# Mutating a minibinder against C-reactive protein

The target is C-reactive protein from Mesocricetus auratus.

Target sequence: QKDMSKTAFVFPKESANSYVSLEAQSKKTLKAFTVCLHIFTELSTTRSFSIFSYATKNSPNEILIFWSKDRGYAFGVGGPEVLFKASEIPEVPTHICASWESATGIAELWVDGKPKVRKILQKGYTVGTDASIILGQEQDSYGGGFDANQSLVGDIGDVNMWDIVLSPEQINTVCVGGTLDPSVLNWQALKYKVQGDVFIKPQLWP

Starting binder sequence: GVTIRPYFHKKRSGRYFYQVFDDNGILLERISVSEATVDAVYEEAKKLFPEATEENAREAAAQ

Structure prediction before any mutation:
Amino acid sequence: QKDMSKTAFVFPKESANSYVSLEAQSKKTLKAFTVCLHIFTELSTTRSFSIFSYATKNSPNEILIFWSKDRGYAFGVGGPEVLFKASEIPEVPTHICASWESATGIAELWVDGKPKVRKILQKGYTVGTDASIILGQEQDSYGGGFDANQSLVGDIGDVNMWDIVLSPEQINTVCVGGTLDPSVLNWQALKYKVQGDVFIKPQLWP
Amino acid sequence: GVTIRPYFHKKRSGRYFYQVFDDNGILLERISVSEATVDAVYEEAKKLFPEATEENAREAAAQ
């Protein structure tokens, strides 16, 4: 595992062959989660693409954070999705947190520390484990089924995942670079493998 | 008051981005200017945060 602090994965071009696979620290199923990350891309007004893809063998879109051109952020749990409307992702480094809770079905999206209107999906559902977790591609099958037209071009970093819904105060802490010991994915102790044309470079945000 | 920190220089547009934080370190807003001068940063921050001062902008420029 690697401390990725102050660095980012760089996806330099549209590709069906470039991605990073991440290994979760825990194999427990999830009744809640939060995923936070920084992303820097110029694609949002050009096309749709995957931000975060978490597949299980029976559910390729078990967790999906996806940019849908002309619509906004699509956030999927267990297959179904909700939409958080936005016209673009700003073409500067941008911080995103997405959370979901089984007990209520409440889904949240926070962009640069500011919340979108909450949505509801999949109340009572349990997110599976033994996940294939991929940056740079959307999974149409477990560990695969990539489409270059949905691939990320740009930088992604500070990818952290917890098995709880972070409070507003915790979101604000993470947004500005503070540390909250992540239980599922930890950028400071990341287990990952790179495939294809992907680089690790100093992050472009403070 | 506020704290203003340089955030990102977008070379394609030529714009300079700054983050504005409250007294507790909470990110309030991101602003941008066409020139990274104290006056430009101050005037832009003041539009959204009347409590912003020239000293806040000067501290950002010193970074």
């Amino acid at each position: 595992q690697k401390d990725m602090s102050k660095t980012a994965f760089v996806f330099p071009k549209e590709s069906a062959n470039s991605y990073v696979s991440l290994e979760a620290q825990s194999k427990k199923t999830l009744k809640a989660f939060t995923v936070c990350l920084h992303i820097f891309t110029e694609l949002s007004t050009t096309r749709s693409f995957s931000i975060f893809s978490y597949a299980t063998k029976n559910s390729p879109n078990e967790i999906l954070i996806f940019w849908s051109k002309d619509r906004g952020y699509a956030f999927g749990v267990g297959g179904p999705e909700v939409l958080f409307k936005a016209s673009e992702i700003p073409e500067v480094p941008t911080h995103i947190c997405a959370s979901w809770e089984s007990a209520t079905g409440i889904a949240e999206l926070w962009v640069d520390g500011k919340p979108k209107v909450r949505k509801i999906l999949q109340k009572g559902y349990t997110v599976g484990t033994d996940a294939s977790i991929i940056l740079g591609q959307e999974q149409d099958s477990y560990g695969g089924g990539f489409d270059a037209n949905q691939s990320l071009v740009g930088d992604i970093g500070d990818v952290n995942m917890w098995d709880i819904v972070l409070s507003p105060e915790q979101i604000n802490t993470v947004c500005v670079g503070g540390t909250l010991d992540p239980s599922v994915l930890n950028w400071q102790a990341l287990k990952y493998k790179v495939q294809g044309d992907v680089f690790i470079k100093p992050q472009l945000w403070p | 008051g506020v704290t203003i920190r340089p955030y990102f220089h977008k070379k394609r547009s030529g714009r300079y981005f700054y983050q504005v934080f409250d007294d507790n370190g909470i990110l309030l807003e991101r602003i941008s200017v066409s020139e990274a001068t104290v006056d430009a940063v101050y005037e832009e921050a003041k539009k959204l945060f009347p409590e912003a001062t020239e000293e806040n902008a000067r501290e950002a420029a010193a970074q």

All structures and outcomes here are computed predictions, and none has been checked by experiment.

## Step 1

The starting binder, our first template, receives K to P at position 11, Q to R at position 19, I to W at position 26 and T to S at position 37. The variant comes out ahead in the prediction and becomes the template.

In a binder loop, I26 rests only against target N172, whereas the broad ring of W26 also covers P168 and E169 of the same target helix. On the binder's second strand, R19 donates a hydrogen bond to the backbone of target C175, where Q19 had no lasting partner. The backbones of binder G25 and L27 gain hydrogen bonds to target N172, although binder R12 loses its salt bridge to target E42. Binder positions 11 and 37 make no steady contact, so W26 and R19 are the likeliest contributors, though neither is tested alone.

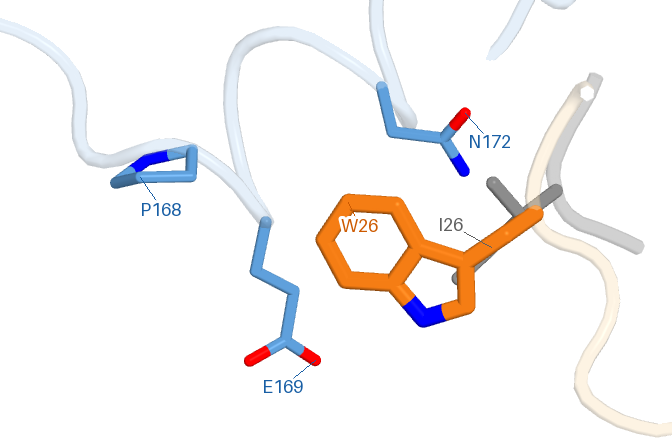
I to W at position 26 beside target P168, E169 and N172, with the old side chain gray, the new one orange and target residues blue. The close-ups each come from a single predicted structure, whose polar contacts are dashed; the text follows the consensus of the predictions, so the two can differ.

## Step 2

The mutation is N to D at position 24. It performs about level with the template in silico and is not kept.

Neither side chain at this loop position engages the target. Binder E29 loses its salt bridge to target K114, and binder F8 its contact with target L204, at no evident cost.

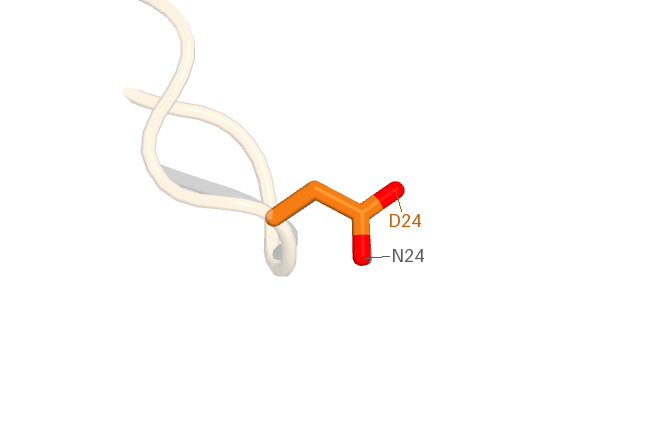
N to D at position 24, with no target residue near enough to draw.

## Step 3

This step combines F to D at position 17, L to R at position 27, E to D at position 29 and R to L at position 30. The variant falls far behind in the prediction, and the template stays.

In the template, binder F17 and R30 lie against target V92, while binder E29 and R30 form salt bridges with target K114 and D112, respectively. The variant cannot be placed reliably, so its contacts are unknown. Putting a charged aspartate beside a valine is plausibly costly, but any of these mutations could be responsible.

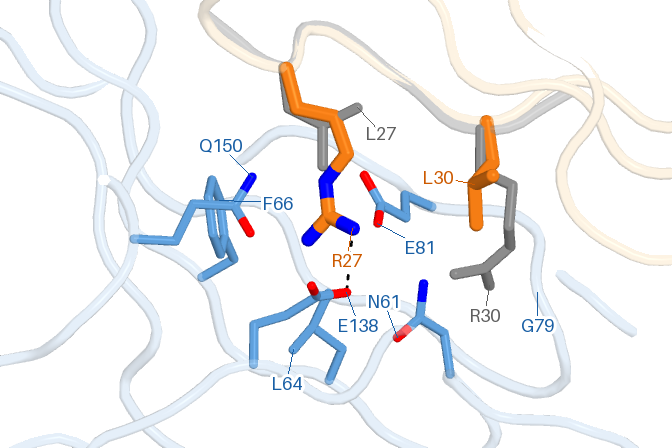
L to R at position 27 and R to L at position 30, with the old binder overlaid on the new pose near target residues including L64, F66 and E81.

## Step 4

The mutations are P to K at position 11, R to Q at position 19, W to I at position 26 and S to K at position 34. Together they are predicted to destabilize the complex and are dropped.

Binder I26 only grazes target N172, giving up the tryptophan's coverage of target P168 and E169, and binder Q19 lacks the hydrogen bond to target C175. Binder positions 11 and 34 have no stable partner either way. Undoing most of step 1 thus removes much of what it added.

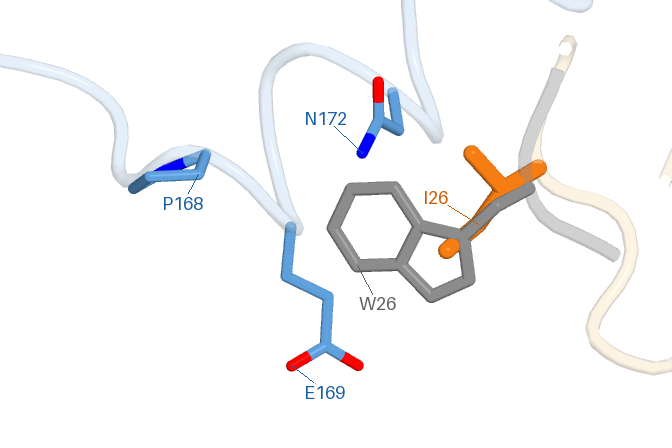
W to I at position 26, beside target P168, E169 and N172.

## Step 5

Next come R to H at position 19, W to Y at position 26 and E to G at position 29. This design underperforms in silico, leaving the template unchanged.

Binder Y26 retains contact with target N172 but not P168 or E169, suggesting that a smaller aromatic ring cannot span the patch. Binder H19 loses the bond to target C175, and binder G29 cannot pair with target K114. Glycine may also loosen the binder's third strand.

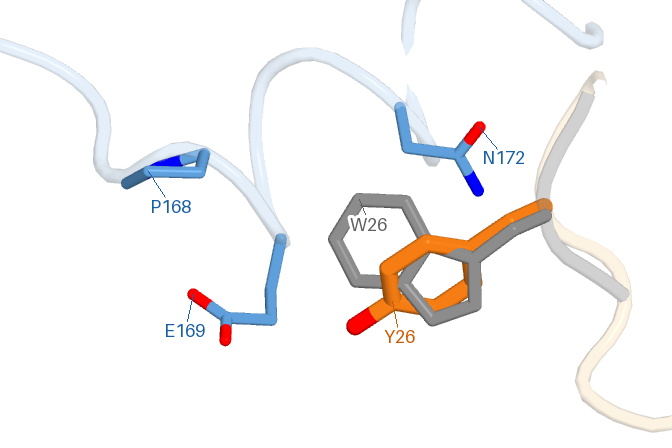
W to Y at position 26, beside target P168, E169 and N172.

## Step 6

The template receives F to W at position 8, W to R at position 26 and R to Y at position 30. The result is predicted to destabilize the complex greatly and is discarded.

Binder F8, on the first strand, normally nestles among target F40, V92, P93 and L204. Tryptophan may be too bulky for that hydrophobic site, while arginine at binder position 26 removes the ring covering the target helix. With no dependable binding mode for the variant, both explanations remain inferences.

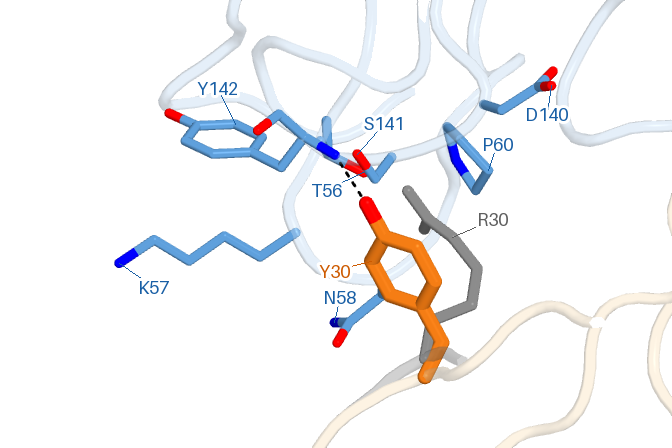
R to Y at position 30, with the old binder overlaid on the new pose near target residues including K57, D140 and Y142.

## Step 7

The mutation is L to K at position 27. It comes out far behind in the prediction, so the template keeps its leucine.

Binder L27 hydrogen-bonds to target N172 through its backbone, which lysine could also do, yet the variant finds no convincing placement. The contacts do not explain this. Leucine may support the loop's shape, or positive charge may be unwelcome here. Either reading also fits the arginine tried in step 3.

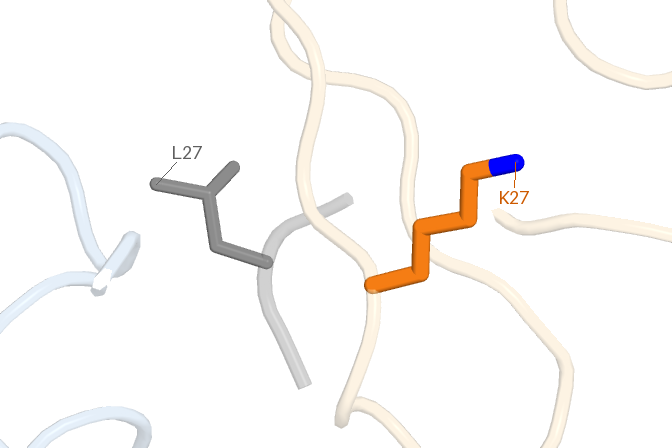
L to K at position 27, with the old binder overlaid on the new pose and no target residue near enough to draw.

## Step 8

This step tries R to V at position 19, W to R at position 26 and R to M at position 30. The combination severely underperforms in silico and is not kept.

The replaced residues supply the hydrogen bond to target C175, the cover over target P168, E169 and N172, and the salt bridge to target D112. Disturbing them all may be too much, but the variant's position is too uncertain to reveal new contacts.

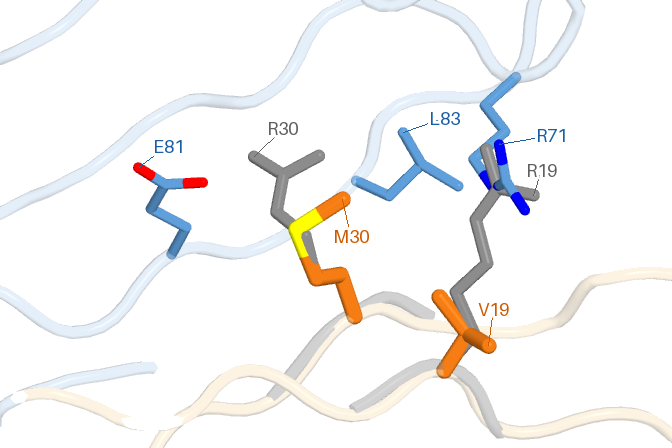
R to M at position 30 and R to V at position 19, with the old binder overlaid on the new pose near target R71, E81 and L83.

## Step 9

The mutations are Y to H at position 7, F to L at position 17 and G to N at position 25. The prediction puts this variant far behind, and the template stands.

Binder Y7 lies against target V92, P93, W205 and P206 and hydrogen-bonds to the P93 backbone. Histidine is shorter and may manage neither role. Binder F17 contacts target V92, and glycine at binder position 25 may permit the turn that presents its backbone to target N172. The variant has no trustworthy pose, and these possible costs cannot be separated.

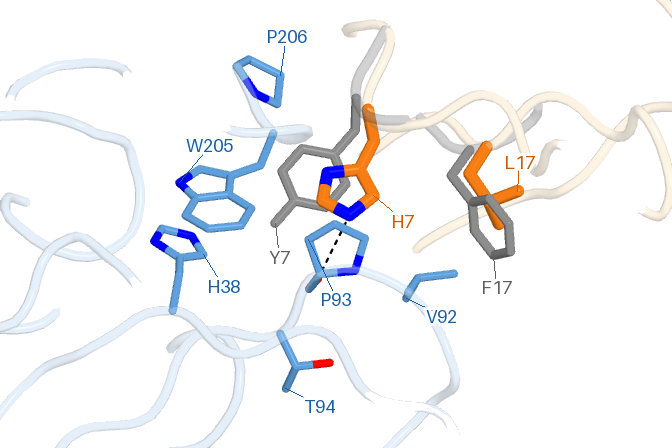
Y to H at position 7 and F to L at position 17, with target residues including V92, P93, W205 and P206.

## Step 10

The mutation is S to T at position 13. It comes out slightly ahead in the prediction and joins the template.

Neither residue at this loop position holds a target contact, but neighboring binder R12 regains its salt bridge to target E42. The branched threonine may nudge the loop into a suitable shape.

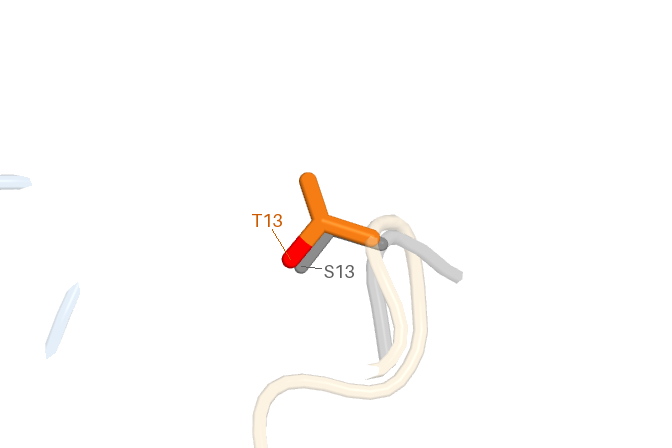
S to T at position 13, with no target residue near enough to draw.

## Step 11

Here the mutation is E to R at position 59. The prediction is essentially unchanged, and the template stays.

This position in the binder's second helix engages the target with neither residue, which probably explains why reversing its charge matters so little.

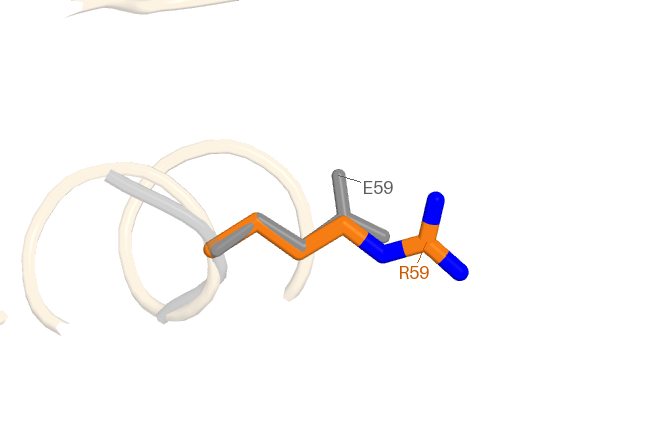
E to R at position 59, with no target residue near enough to draw.

## Step 12

This step combines F to H at position 8, P to K at position 11 and F to Y at position 17. The set is predicted to destabilize the complex strongly and is dropped.

Both binder phenylalanines meet the hydrophobic surface around target V92, and both replacements bring polar groups that are costly to bury without a partner. Losing proline may also relax the binder loop. These are tentative reasons, since the variant cannot be positioned with confidence.

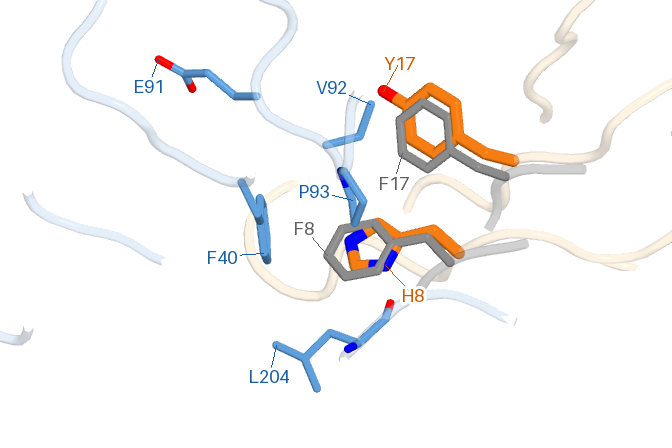
F to H at position 8 and F to Y at position 17, with target F40, E91, V92, P93 and L204.

## Step 13

The template receives R to K at position 12 and R to I at position 30. The pair slightly outperforms it in silico and is carried forward.

Binder K12 keeps the salt bridge to target E42 and also lies along that residue. Binder I30 rests against target D112, giving up arginine's salt bridge there and its contact with target V92. That bridge therefore appears dispensable. Isoleucine's preference for strands may compensate, though either mutation could account for the small gain.

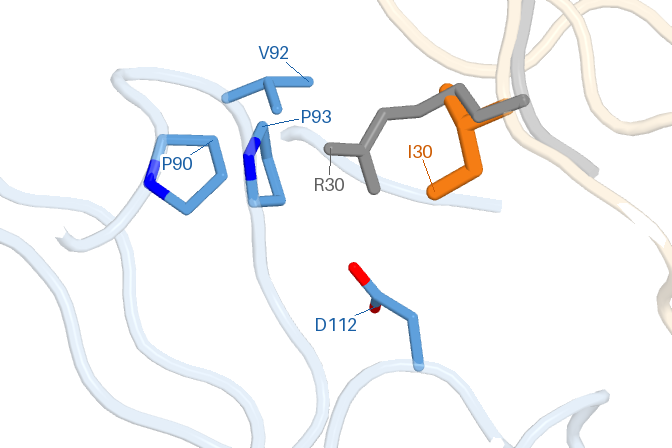
R to I at position 30, with target P90, V92, P93 and D112.

## Step 14

The mutations are K to A at position 10, K to R at position 12 and D to N at position 22. They are predicted to stabilize the complex and enter the template.

Binder K10 had a salt bridge with target E91 and a hydrogen bond to its backbone, whereas A10 merely brushes it. Binder R12 takes over the salt bridge and lies against both target E42 and E91. Binder position 22 has no steady partner, and binder G25 loses its bond to target N172. Arginine may serve this acidic patch better than neighboring lysines do, but the contacts alone do not clearly explain the gain.

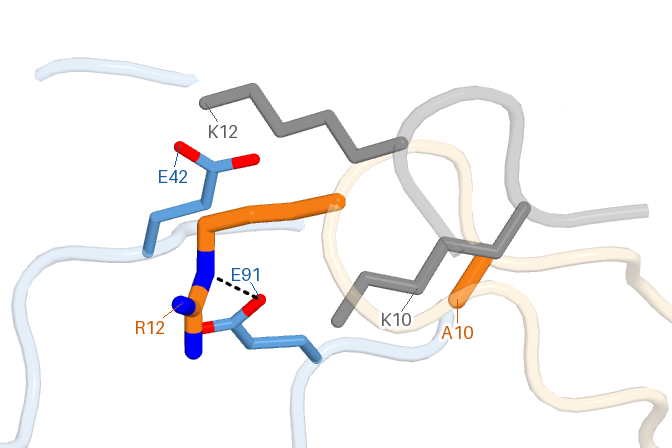
K to R at position 12 and K to A at position 10, with target E42 and E91.

## Step 15

Next come A to S at position 10 and N to D at position 56. The variant roughly ties with the template in the prediction and is not adopted.

Binder S10 loses alanine's faint touch on target E91, and binder position 56 makes no lasting contact. Binder R12 regains its bridge to target E42 and binder G25 its bond to target N172, while binder F8 slips from target L204. These shifts may offset one another.

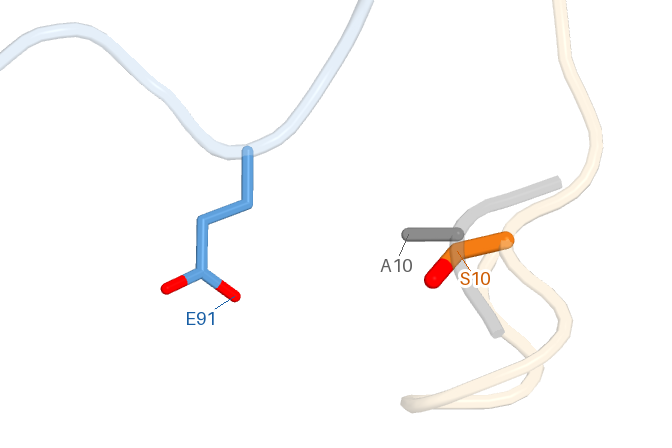
A to S at position 10, beside target E91.

## Step 16

The mutations are P to K at position 11 and W to I at position 26. This variant underperforms in silico, so the template stays.

Binder P11 only skims target F40, and K11 has no steady contact. Binder I26 loses target P168 and E169 and hardly reaches N172, to which binder L27 no longer hydrogen-bonds. Because binder R19 is retained, unlike in step 4, the case for tryptophan grows stronger, although proline may contribute too.

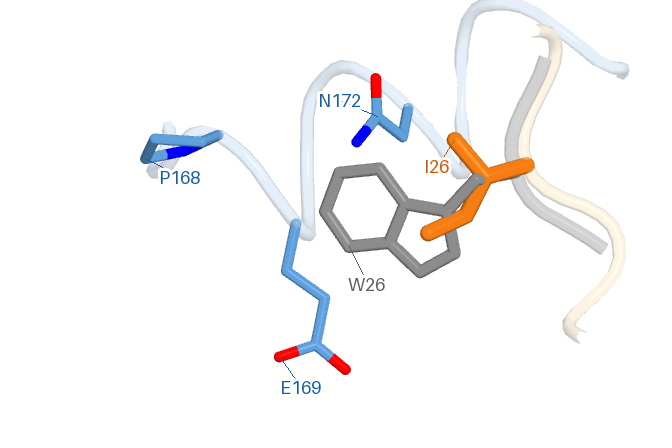
W to I at position 26, beside target P168, E169 and N172.

## What this target wants from a binder

The best design is the template from step 14, which comes out far ahead of the start in the prediction and has a confidently modelled interface. It carries A10, P11, T13, R19, N22, W26, I30 and S37.

Final binder sequence: GVTIRPYFHAPRTGRYFYRVFNDNGWLLEIISVSEASVDAVYEEAKKLFPEATEENAREAAAQ

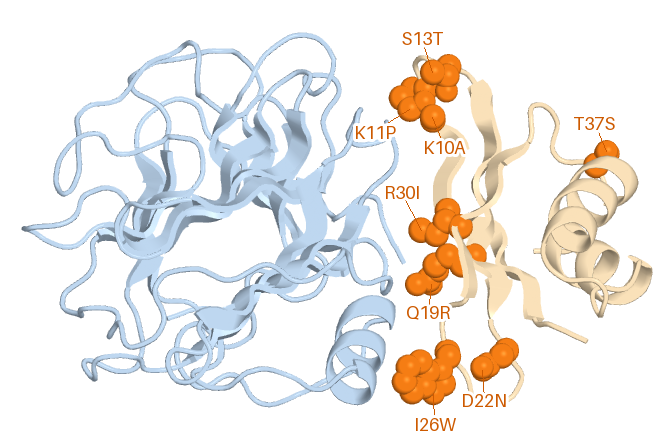
The whole final complex, with the target pale blue, the binder pale orange and side chains that differ from the start as orange spheres.

The predictions favor aromatic residues on the hydrophobic surface around target V92 and P93: binder Y7, which also bonds to the target backbone, with F8 and F17. At the target helix, they favor the broad ring of binder W26 across target P168, E169 and N172, with binder F21 against target V176. The backbones of binder L27 and L28 bond to target N172 and K114, respectively.

The favored designs also keep a basic residue at binder position 12 near target E42 and E91, and binder E29 opposite target K114. Binder position 30 accepts isoleucine and need not be charged.

The predictions disfavor lysine at binder position 27, the only large setback traced to a single mutation. Less certainly, because the mutations came in groups, they favor avoiding smaller or charged replacements for binder W26 and smaller or more polar replacements for binder Y7, F8 and F17.